# Mutating a nanobody against a Streptomyces CBS domain-containing protein

The starting design is a 121-residue nanobody that sits against a helical face of a CBS domain-containing protein from Streptomyces, using its three CDR loops and part of its framework. Nothing here is measured: all structures and outcomes are computational predictions.

Target sequence: MTPLRTQLRRTSPDEAATRASDHMTVEVALSVMAADRTGRLLVCDGDDRPTGLVTRAQLAAARAASSYTDRLRLRDVVGAAAPAC

Starting nanobody: QVQLVESGGGSVQAGGSLRLSCAASGVISGISVLGWFRQAPGKQREFVAAISTSDGSTYYADSVKGRFTITRDNAKNTMYLQMDSLKPEDTAVYYCNAYKRLSSGRGQDYWGQGTQVTVSS

Folding the sequences together gives this model.
Amino acid sequence: MTPLRTQLRRTSPDEAATRASDHMTVEVALSVMAADRTGRLLVCDGDDRPTGLVTRAQLAAARAASSYTDRLRLRDVVGAAAPAC
Amino acid sequence: QVQLVESGGGSVQAGGSLRLSCAASGVISGISVLGWFRQAPGKQREFVAAISTSDGSTYYADSVKGRFTITRDNAKNTMYLQMDSLKPEDTAVYYCNAYKRLSSGRGQDYWGQGTQVTVSS
């Protein structure tokens, strides 16, 4: 796992996770991931502060749940833990 | 089973504007997101903009916010990307994308052929 505040993580610059607004729906996020090779999105709040990561697997699982609607947003599925610094 | 056709690409000087169009046809029921991606030579394809077909909400990559506007004509299943204040770094092949929800609950991406946008300084 690569911290956002440090200069380095295990990913290369060309493989950096795509940034996504926490307002983005899970449905849109899965679509955005069509260009993303890392399988992750960096979720950011309205101040562009990172609030967490979501993976394609997490989003697919949320989409498969019986309670899923296409109004479910990334802020609703981001875990309680913020990204570690 | 979804065909996407882009149009509107071309060459323009920096500061100029272009409008891209994408017409969707075929088995278009179940398309939940329409979007634009772009790929510059030697770089990975990157997200540019998306619009939800359910509520019309729009989303933009940080690099294009305030300059690009995605819109959709629901009656024609056509979407547009208005590109203003173009910069040389916007030079790329732009791809229309449709994300379709399948009956299994999985999504399927469909891509257009791409249209070249070239911005000269």
């Amino acid at each position: 796992m690569t911290p956002l505040r440090t200069q380095l993580r295990r990913t290369s610059p060309d493989e950096a996770a795509t940034r996504a607004s926490d307002h983005m729906t899970v449905e849109v996020a899965l679509s955005v991931m069509a260009a993303d090779r890392t399988g992750r999105l960096l979720v950011c709040d309205g101040d562009d502060r990172p609030t967490g990561l979501v993976t394609r697997a997490q989003l697919a699982a949320a989409r498969a749940a019986s309670s899923y609607t296409d109004r479910l947003r990334l802020r609703d599925v981001v875990g309680a833990a913020a990204p570690a610094c | 089973q979804v065909q996407l056709v882009e149009s509107g690409g071309g060459s323009v000087q920096a500061g100029g504007s272009l409008r891209l169009s994408c017409a969707a046809s075929g088995v278009i029921s179940g398309i939940s997101v329409l979007g634009w991606f772009r790929q510059a030579p030697g770089k990975q394809r990157e997200f540019v903009a998306a619009i939800s077909t359910s509520d019309g909400s729009t989303y933009y990559a940080d690099s294009v916010k305030g300059r690009f506007t995605i819109t959709r004509d629901n009656a024609k299943n056509t979407m547009y990307l208005q590109m203003d204040s173009l910069k040389p770094e916007d030079t790329a092949v732009y791809y229309c994308n449709a994300y379709k929800r399948l009956s299994s609950g999985r999504g399927q991406d469909y891509w257009g052929q791409g249209t070249q946008v070239t911005v000269s300084s």

Numbering runs sequentially along each chain rather than following an antibody scheme. The binder's Ser32 and Val33 in CDR1 meet the target's helix around Glu27, while Tyr59 in CDR2 rests on the target's Met24 and Val28. In CDR3, Tyr99 and Arg101 reach the target's Arg63. Framework residues Phe37, Phe47 and Trp111 cover a nonpolar patch formed by the target's Val32, Ala34 and Ala35.

Each trial mutates the binder and is compared with the reference, meaning the best design so far.

## Trial 1: asparagine in place of Tyr59, proline in place of Arg106

Tyr59 packs against the target's Met24 and Val28, while Arg106 only grazes its Arg63. The variant underperforms the starting design in silico. Asn59 keeps Met24 but loses Val28, and Pro106 makes no lasting contact. Reduced nonpolar coverage is a plausible cause, though proline may also constrain CDR3.

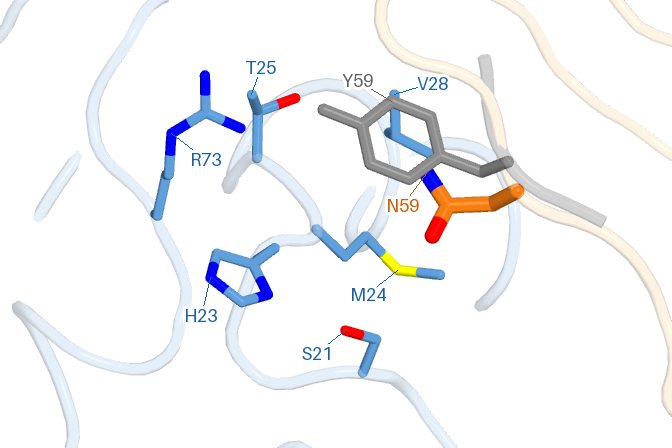
Asparagine in place of Tyr59 near the target's Met24 and Val28, with the old side chain gray, the new one orange and target residues blue. These views use one predicted model apiece and draw its polar contacts as dashes; the text follows the consensus of the predictions, so the two can differ.

## Trial 2: aspartate in place of Ser32, glutamine in place of Tyr59

Ser32 hydrogen-bonds to the target's Glu27, and Tyr59 covers its Met24 and Val28. This pair underperforms by a wide margin in silico, with no reliable placement of the binder. Aspartate would put a negative charge beside Glu27, and glutamine removes an aromatic surface, so either could be responsible.

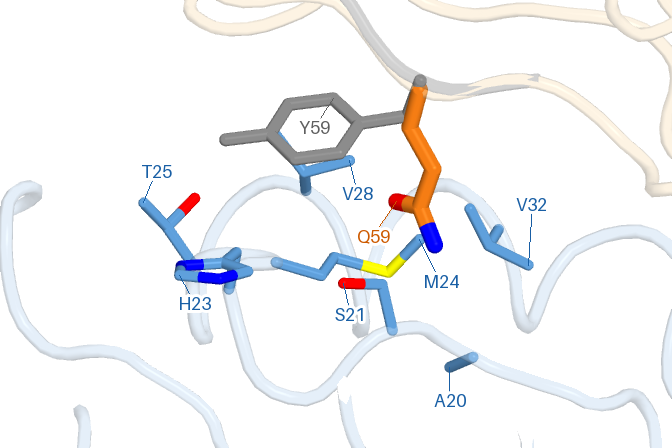
Glutamine in place of Tyr59, laid onto the reference pose near the target's Met24 and Val28.

## Trial 3: valine in place of Ser32, glycine in place of Leu102

Ser32 bonds to the target's Glu27, whereas Leu102 has no consistent contact. In silico, the result underperforms the reference. The pose moves, Val32 of the binder hardly reaches Glu27, and Val33 loses its packing there. Gly102 gains a backbone hydrogen bond to the target's Arg63, apparently too little to compensate.

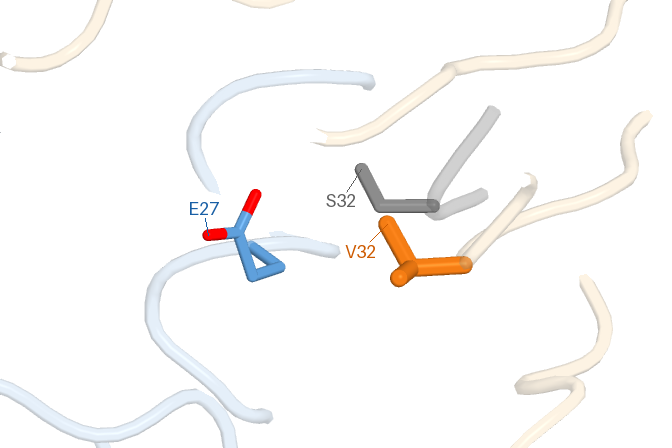
Valine in place of Ser32, beside the target's Glu27.

## Trial 4: histidine in place of both Ser32 and Arg101

Both original residues engage the target's Glu27, and Arg101 also forms a salt bridge with its Asp70 and lies against Arg63. The double mutant underperforms badly in silico and has no dependable pose. Histidine is mostly neutral, so it probably cannot supply those salt bridges, but the two mutations cannot be separated.

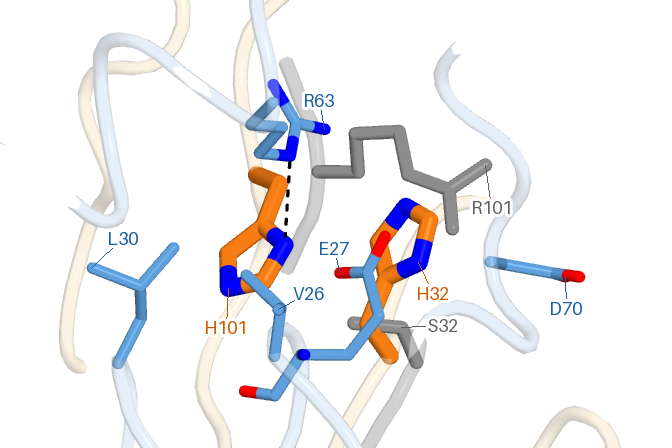
Histidines in place of Ser32 and Arg101, near the target's Glu27, Arg63 and Asp70.

## Trial 5: leucine in place of Ser32, arginine in place of Gly107

Ser32 hydrogen-bonds to the target's Glu27, and Gly107 just brushes its Arg63. The variant outperforms the starting design in silico and becomes the reference, so both mutations carry forward.

Leu32 packs against Glu27. Arg107 forms a salt bridge with the same glutamate and lies along Arg63 despite their like charges, while Arg101 withdraws from Arg63. Glu27 may benefit from having a nonpolar neighbor for its carbon chain and a positive partner for its tip.

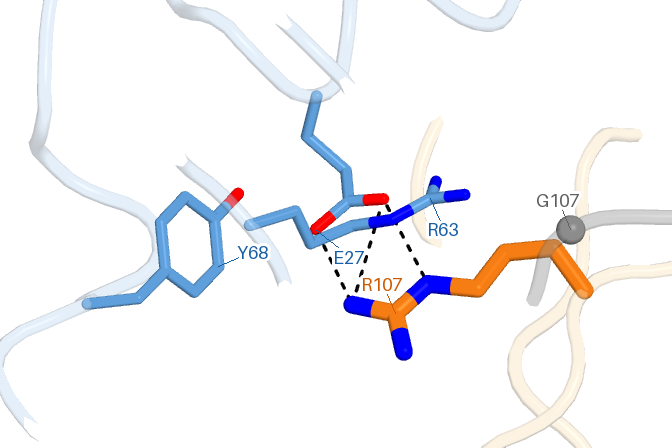
Arginine in place of Gly107, with the target's Glu27, Arg63 and Tyr68.

## Trial 6: glycine in place of Ser54, asparagine in place of Arg101

In the new reference, Ser54 skims the target's Asp70 and Arg71, and Arg101 holds no stable contact. These mutations underperform in silico. Neither new residue settles against the target, and with so little lost, the contacts do not explain the decline.

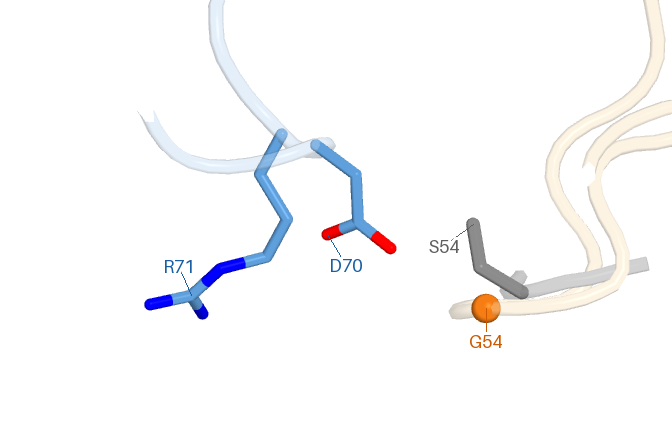
Glycine in place of Ser54, near the target's Asp70 and Arg71.

## Trial 7: tyrosine in place of Ser52, glutamate in place of Asp55, phenylalanine in place of Tyr59

Ser52 lightly touches the target's Val28, Asp55 forms salt bridges with its Arg71 and Arg73, and Tyr59 covers Met24 and Val28. The trio underperforms severely in silico, leaving the pose uncertain. A bulky ring at 52 might crowd the helix, a longer acid might misalign the salt bridges, or the hydroxyl at 59 might matter.

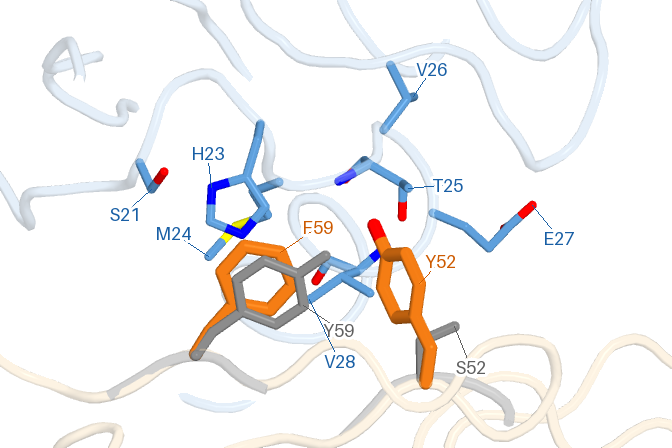
Tyrosine in place of Ser52 and phenylalanine in place of Tyr59, laid onto the reference pose near the target's Met24, Thr25 and Val28.

## Trial 8: tyrosine in place of Arg107, methionine in place of Asp109

Arg107 pairs with the target's Glu27 and rests on its Arg63, while Asp109 grazes Ala34 and Ala35. In silico, this variant underperforms by a long way. Tyr107 keeps the Arg63 packing and Met109 lies on the target's Ser31, Ala34 and Ala35, but the salt bridge disappears, as does Tyr99's packing on Glu27. Extra nonpolar contact seems a poor exchange for engaging that glutamate.

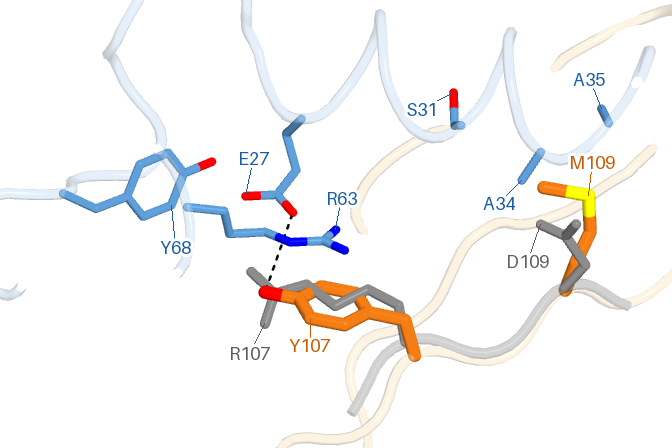
Tyrosine in place of Arg107 and methionine in place of Asp109, with the target's Glu27, Ala34, Ala35 and Arg63.

## Trial 9: isoleucine in place of Leu32, aspartate in place of Ser54

Leu32 packs on the target's Glu27, and Ser54 sits at the edge of its Asp70 and Arg71. The pair underperforms the reference in silico. Ile32 retains the Glu27 contact, but Asp54 lands near Asp70. Charge repulsion is the likeliest explanation, although isoleucine's different branching may contribute.

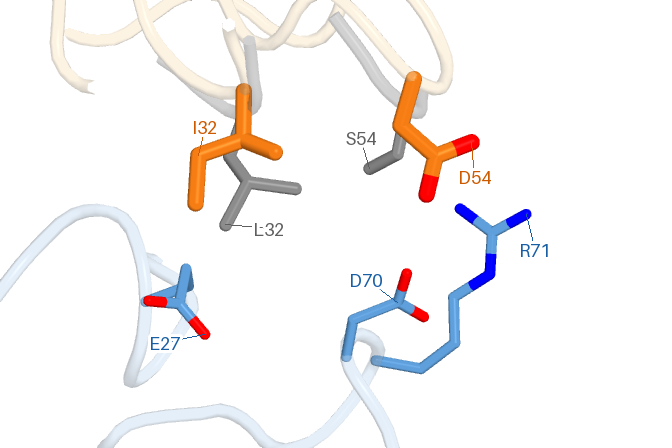
Isoleucine in place of Leu32 and aspartate in place of Ser54, with the target's Glu27, Asp70 and Arg71.

## Trial 10: phenylalanine in place of Tyr59, tryptophan in place of Asp109

Tyr59 lies on the target's Met24 and Val28, and Asp109 scarcely meets its Ala34 and Ala35. The design underperforms heavily in silico. Yet Phe59 keeps both partners and adds the target's His23, and Trp109 packs on its Ser31 and Ala34. The binder's Phe37 loses contact with the target's Asp36, but the contacts hardly account for so large a drop.

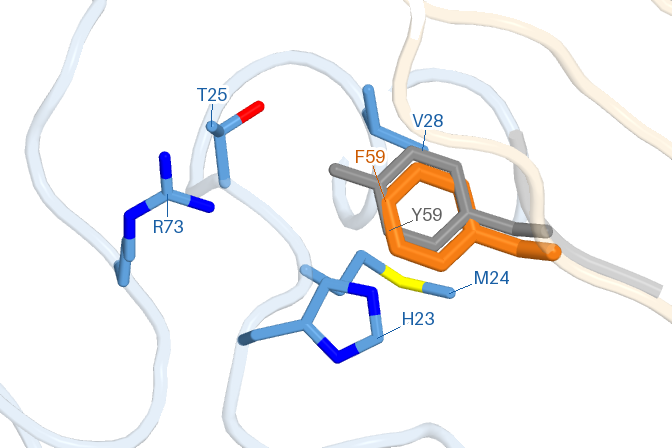
Phenylalanine in place of Tyr59, beside the target's His23, Met24 and Val28.

## Trial 11: glutamate in place of Val33, glutamine in place of Tyr59

Val33 packs against the target's Val28 and Ser31, and Tyr59 against its Met24 and Val28. This combination greatly underperforms in silico, and no trustworthy pose emerges. Both mutations bring polar groups to Val28, which probably prefers nonpolar cover.

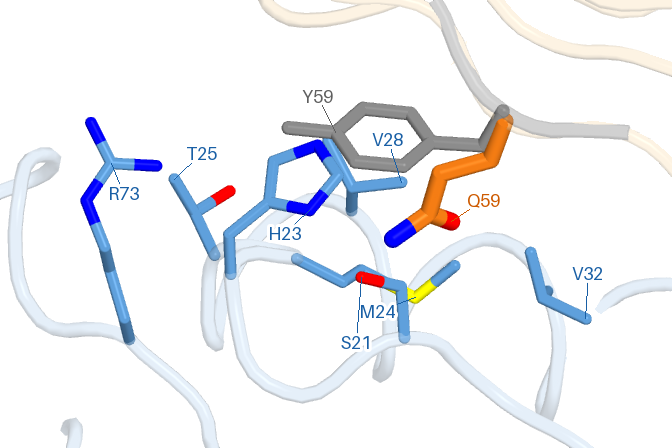
Glutamine in place of Tyr59, laid onto the reference pose by the target's Met24, Val28 and Val32.

## Trial 12: valine in place of Ser52, phenylalanine in place of Tyr59

Ser52 makes glancing contact with the target's Val28, which Tyr59 covers along with Met24. In silico the variant underperforms sharply, with its placement unresolved. Each mutation removes a hydroxyl, so simply making this region more hydrophobic does not appear to help.

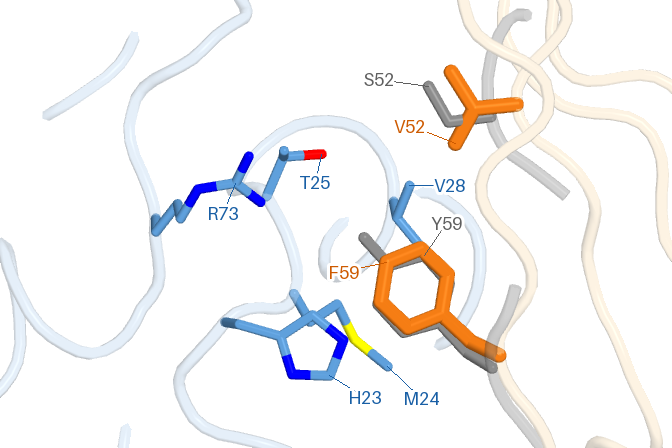
Valine in place of Ser52 and phenylalanine in place of Tyr59, near the target's Met24, Thr25 and Val28.

## Trial 13: aspartate in place of Ser52, glycine in place of Ser54

Ser52 brushes the target's Val28, and Ser54 its Asp70 and Arg71. Together the mutations outperform the reference in silico, and both are kept.

Asp52 packs on Val28 and forms a salt bridge with Arg71, which Gly54 only grazes. The binder's Ser57 gains a hydrogen bond to the target's His23, and Tyr59 extends to its Ser21, though some contacts around the target's Leu30, Ala35 and Asp36 are lost. The new charge pair is the likely benefit, since Gly54 also appears in the underperforming trial 6, but neither mutation is tested alone.

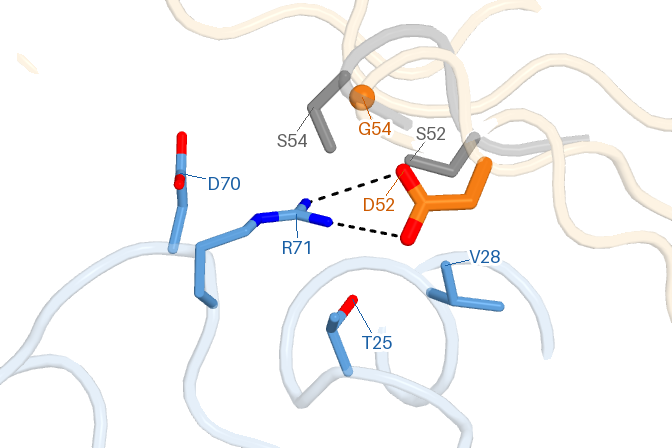
Aspartate in place of Ser52 and glycine in place of Ser54, with the target's Val28, Asp70 and Arg71.

## Trial 14: lysine in place of Leu32, aspartate in place of Tyr59

Leu32 rests on the target's Glu27, and Tyr59 now spans its Ser21, His23, Met24 and Val28. The variant underperforms dramatically in silico and cannot be placed with confidence. Lysine could in principle pair with Glu27, but a short, charged aspartate is probably ill suited to the broad surface Tyr59 covers.

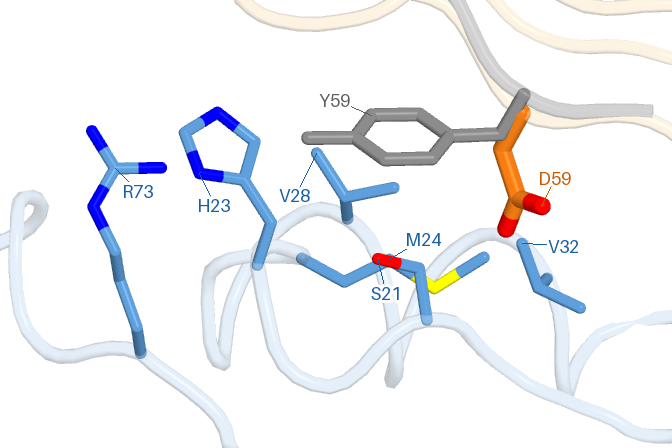
Aspartate in place of Tyr59, laid onto the reference pose near the target's Ser21, His23, Met24 and Val28.

## Trial 15: asparagine in place of Asp55, arginine in place of Ser57, phenylalanine in place of Tyr59

Asp55 pairs with the target's Arg71 and Arg73, Ser57 hydrogen-bonds to its His23, and Tyr59 covers the patch around Met24. These mutations underperform by a large margin in silico, with no convincing pose. Removing an acid and adding arginine makes CDR2 more positive, which may work against it beside the target's arginines.

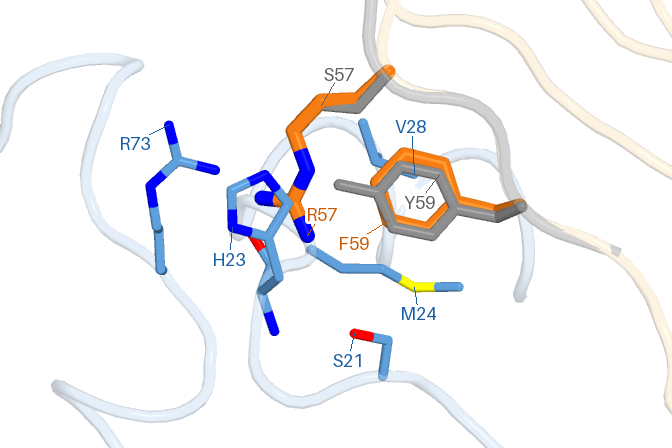
Arginine in place of Ser57 and phenylalanine in place of Tyr59, laid onto the reference pose near the target's His23, Met24 and Arg73.

## Trial 16: serine in place of Tyr99, asparagine in place of Arg101, glutamine in place of Asp109

In this reference, Tyr99 hydrogen-bonds to the target's Glu27 and Arg63 and packs on its Ser31. Arg101 has a salt bridge to the target's Asp70, and Asp109 grazes its Ala34. The variant outperforms in silico, and all three mutations enter the reference.

Ser99 hydrogen-bonds to Ser31, Asn101 takes over the bonds to Glu27 and Arg63, and Gln109 remains peripheral. The binder's Leu32 also reaches Asp70, Val33 regains Glu27, and the Gly105 backbone bonds to Arg63. Removing the tyrosine ring may leave room for asparagine to bridge the opposite charges. That would fit trial 6, where Asn101 finds no partner with Tyr99 still present.

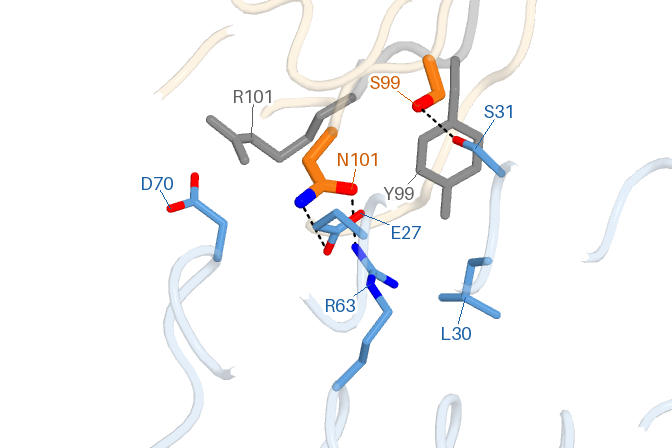
Serine in place of Tyr99 and asparagine in place of Arg101, with the target's Glu27, Ser31, Arg63 and Asp70.

## Trial 17: histidine in place of Leu32, tyrosine in place of Ser99

Leu32 packs on the target's Glu27 and Asp70, and Ser99 bonds to its Ser31. In silico, the pair underperforms the reference substantially. His32 hydrogen-bonds to Asp70 but leaves Glu27. Tyr99 packs on Ser31 without the hydrogen bond, and Arg107 loses its own bond to that serine. New polar contacts in CDR2 apparently cannot offset the disruption along the helix.

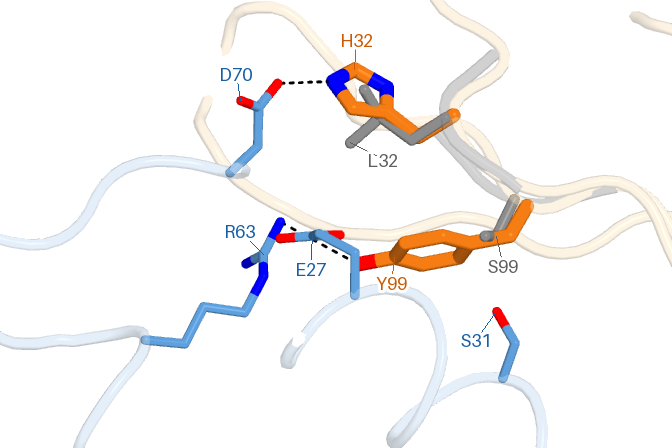
Histidine in place of Leu32 and tyrosine in place of Ser99, with the target's Glu27, Ser31, Arg63 and Asp70.

## The final design

The best design comes from trial 16 and also carries the mutations of trials 5 and 13. It far outperforms the starting nanobody in silico, and its interface is predicted with confidence.

Final nanobody: QVQLVESGGGSVQAGGSLRLSCAASGVISGILVLGWFRQAPGKQREFVAAIDTGDGSTYYADSVKGRFTITRDNAKNTMYLQMDSLKPEDTAVYYCNASKNLSSGRRQQYWGQGTQVTVSS

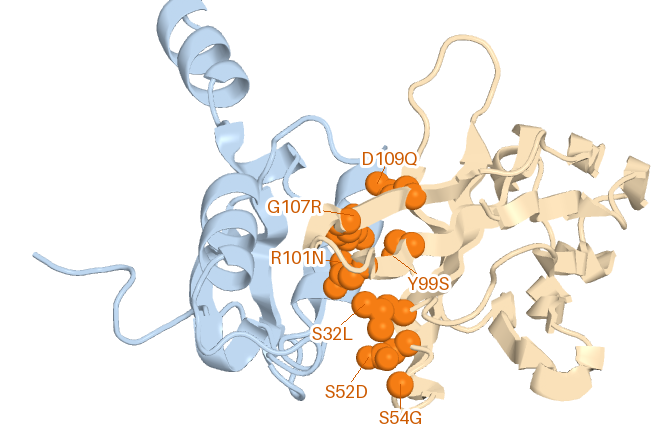
The final complex, with the target pale blue, the binder pale orange and side chains that differ from the start as orange spheres.

## What this target wants from a binder

The predictions favor surrounding the target's Glu27 with complementary groups: nonpolar packing from Leu32 and Val33, a salt bridge from Arg107, and a hydrogen bond from Asn101, which also reaches the target's Arg63. In that arrangement, a small polar residue at binder position 99 suits the target's Ser31.

In CDR2, they favor aspartates at 52 and 55 facing the target's Arg71 and Arg73, with Ser57 bonding to its His23 and Tyr59 covering Met24 and Val28. Every variant replacing Tyr59 underperforms, even with phenylalanine, although each carries other mutations too. The framework's Phe37, Phe47 and Trp111 supply aromatic cover for the target's Val32, Ala34 and Ala35, but are never varied.

The predictions disfavor designs with an acid at 32, 33 or 54, histidine at 32, valine or tyrosine at 52, a large hydrophobic residue at 109, or no positive charge at 107. Because the mutations always come in groups, these preferences are inferences from combinations.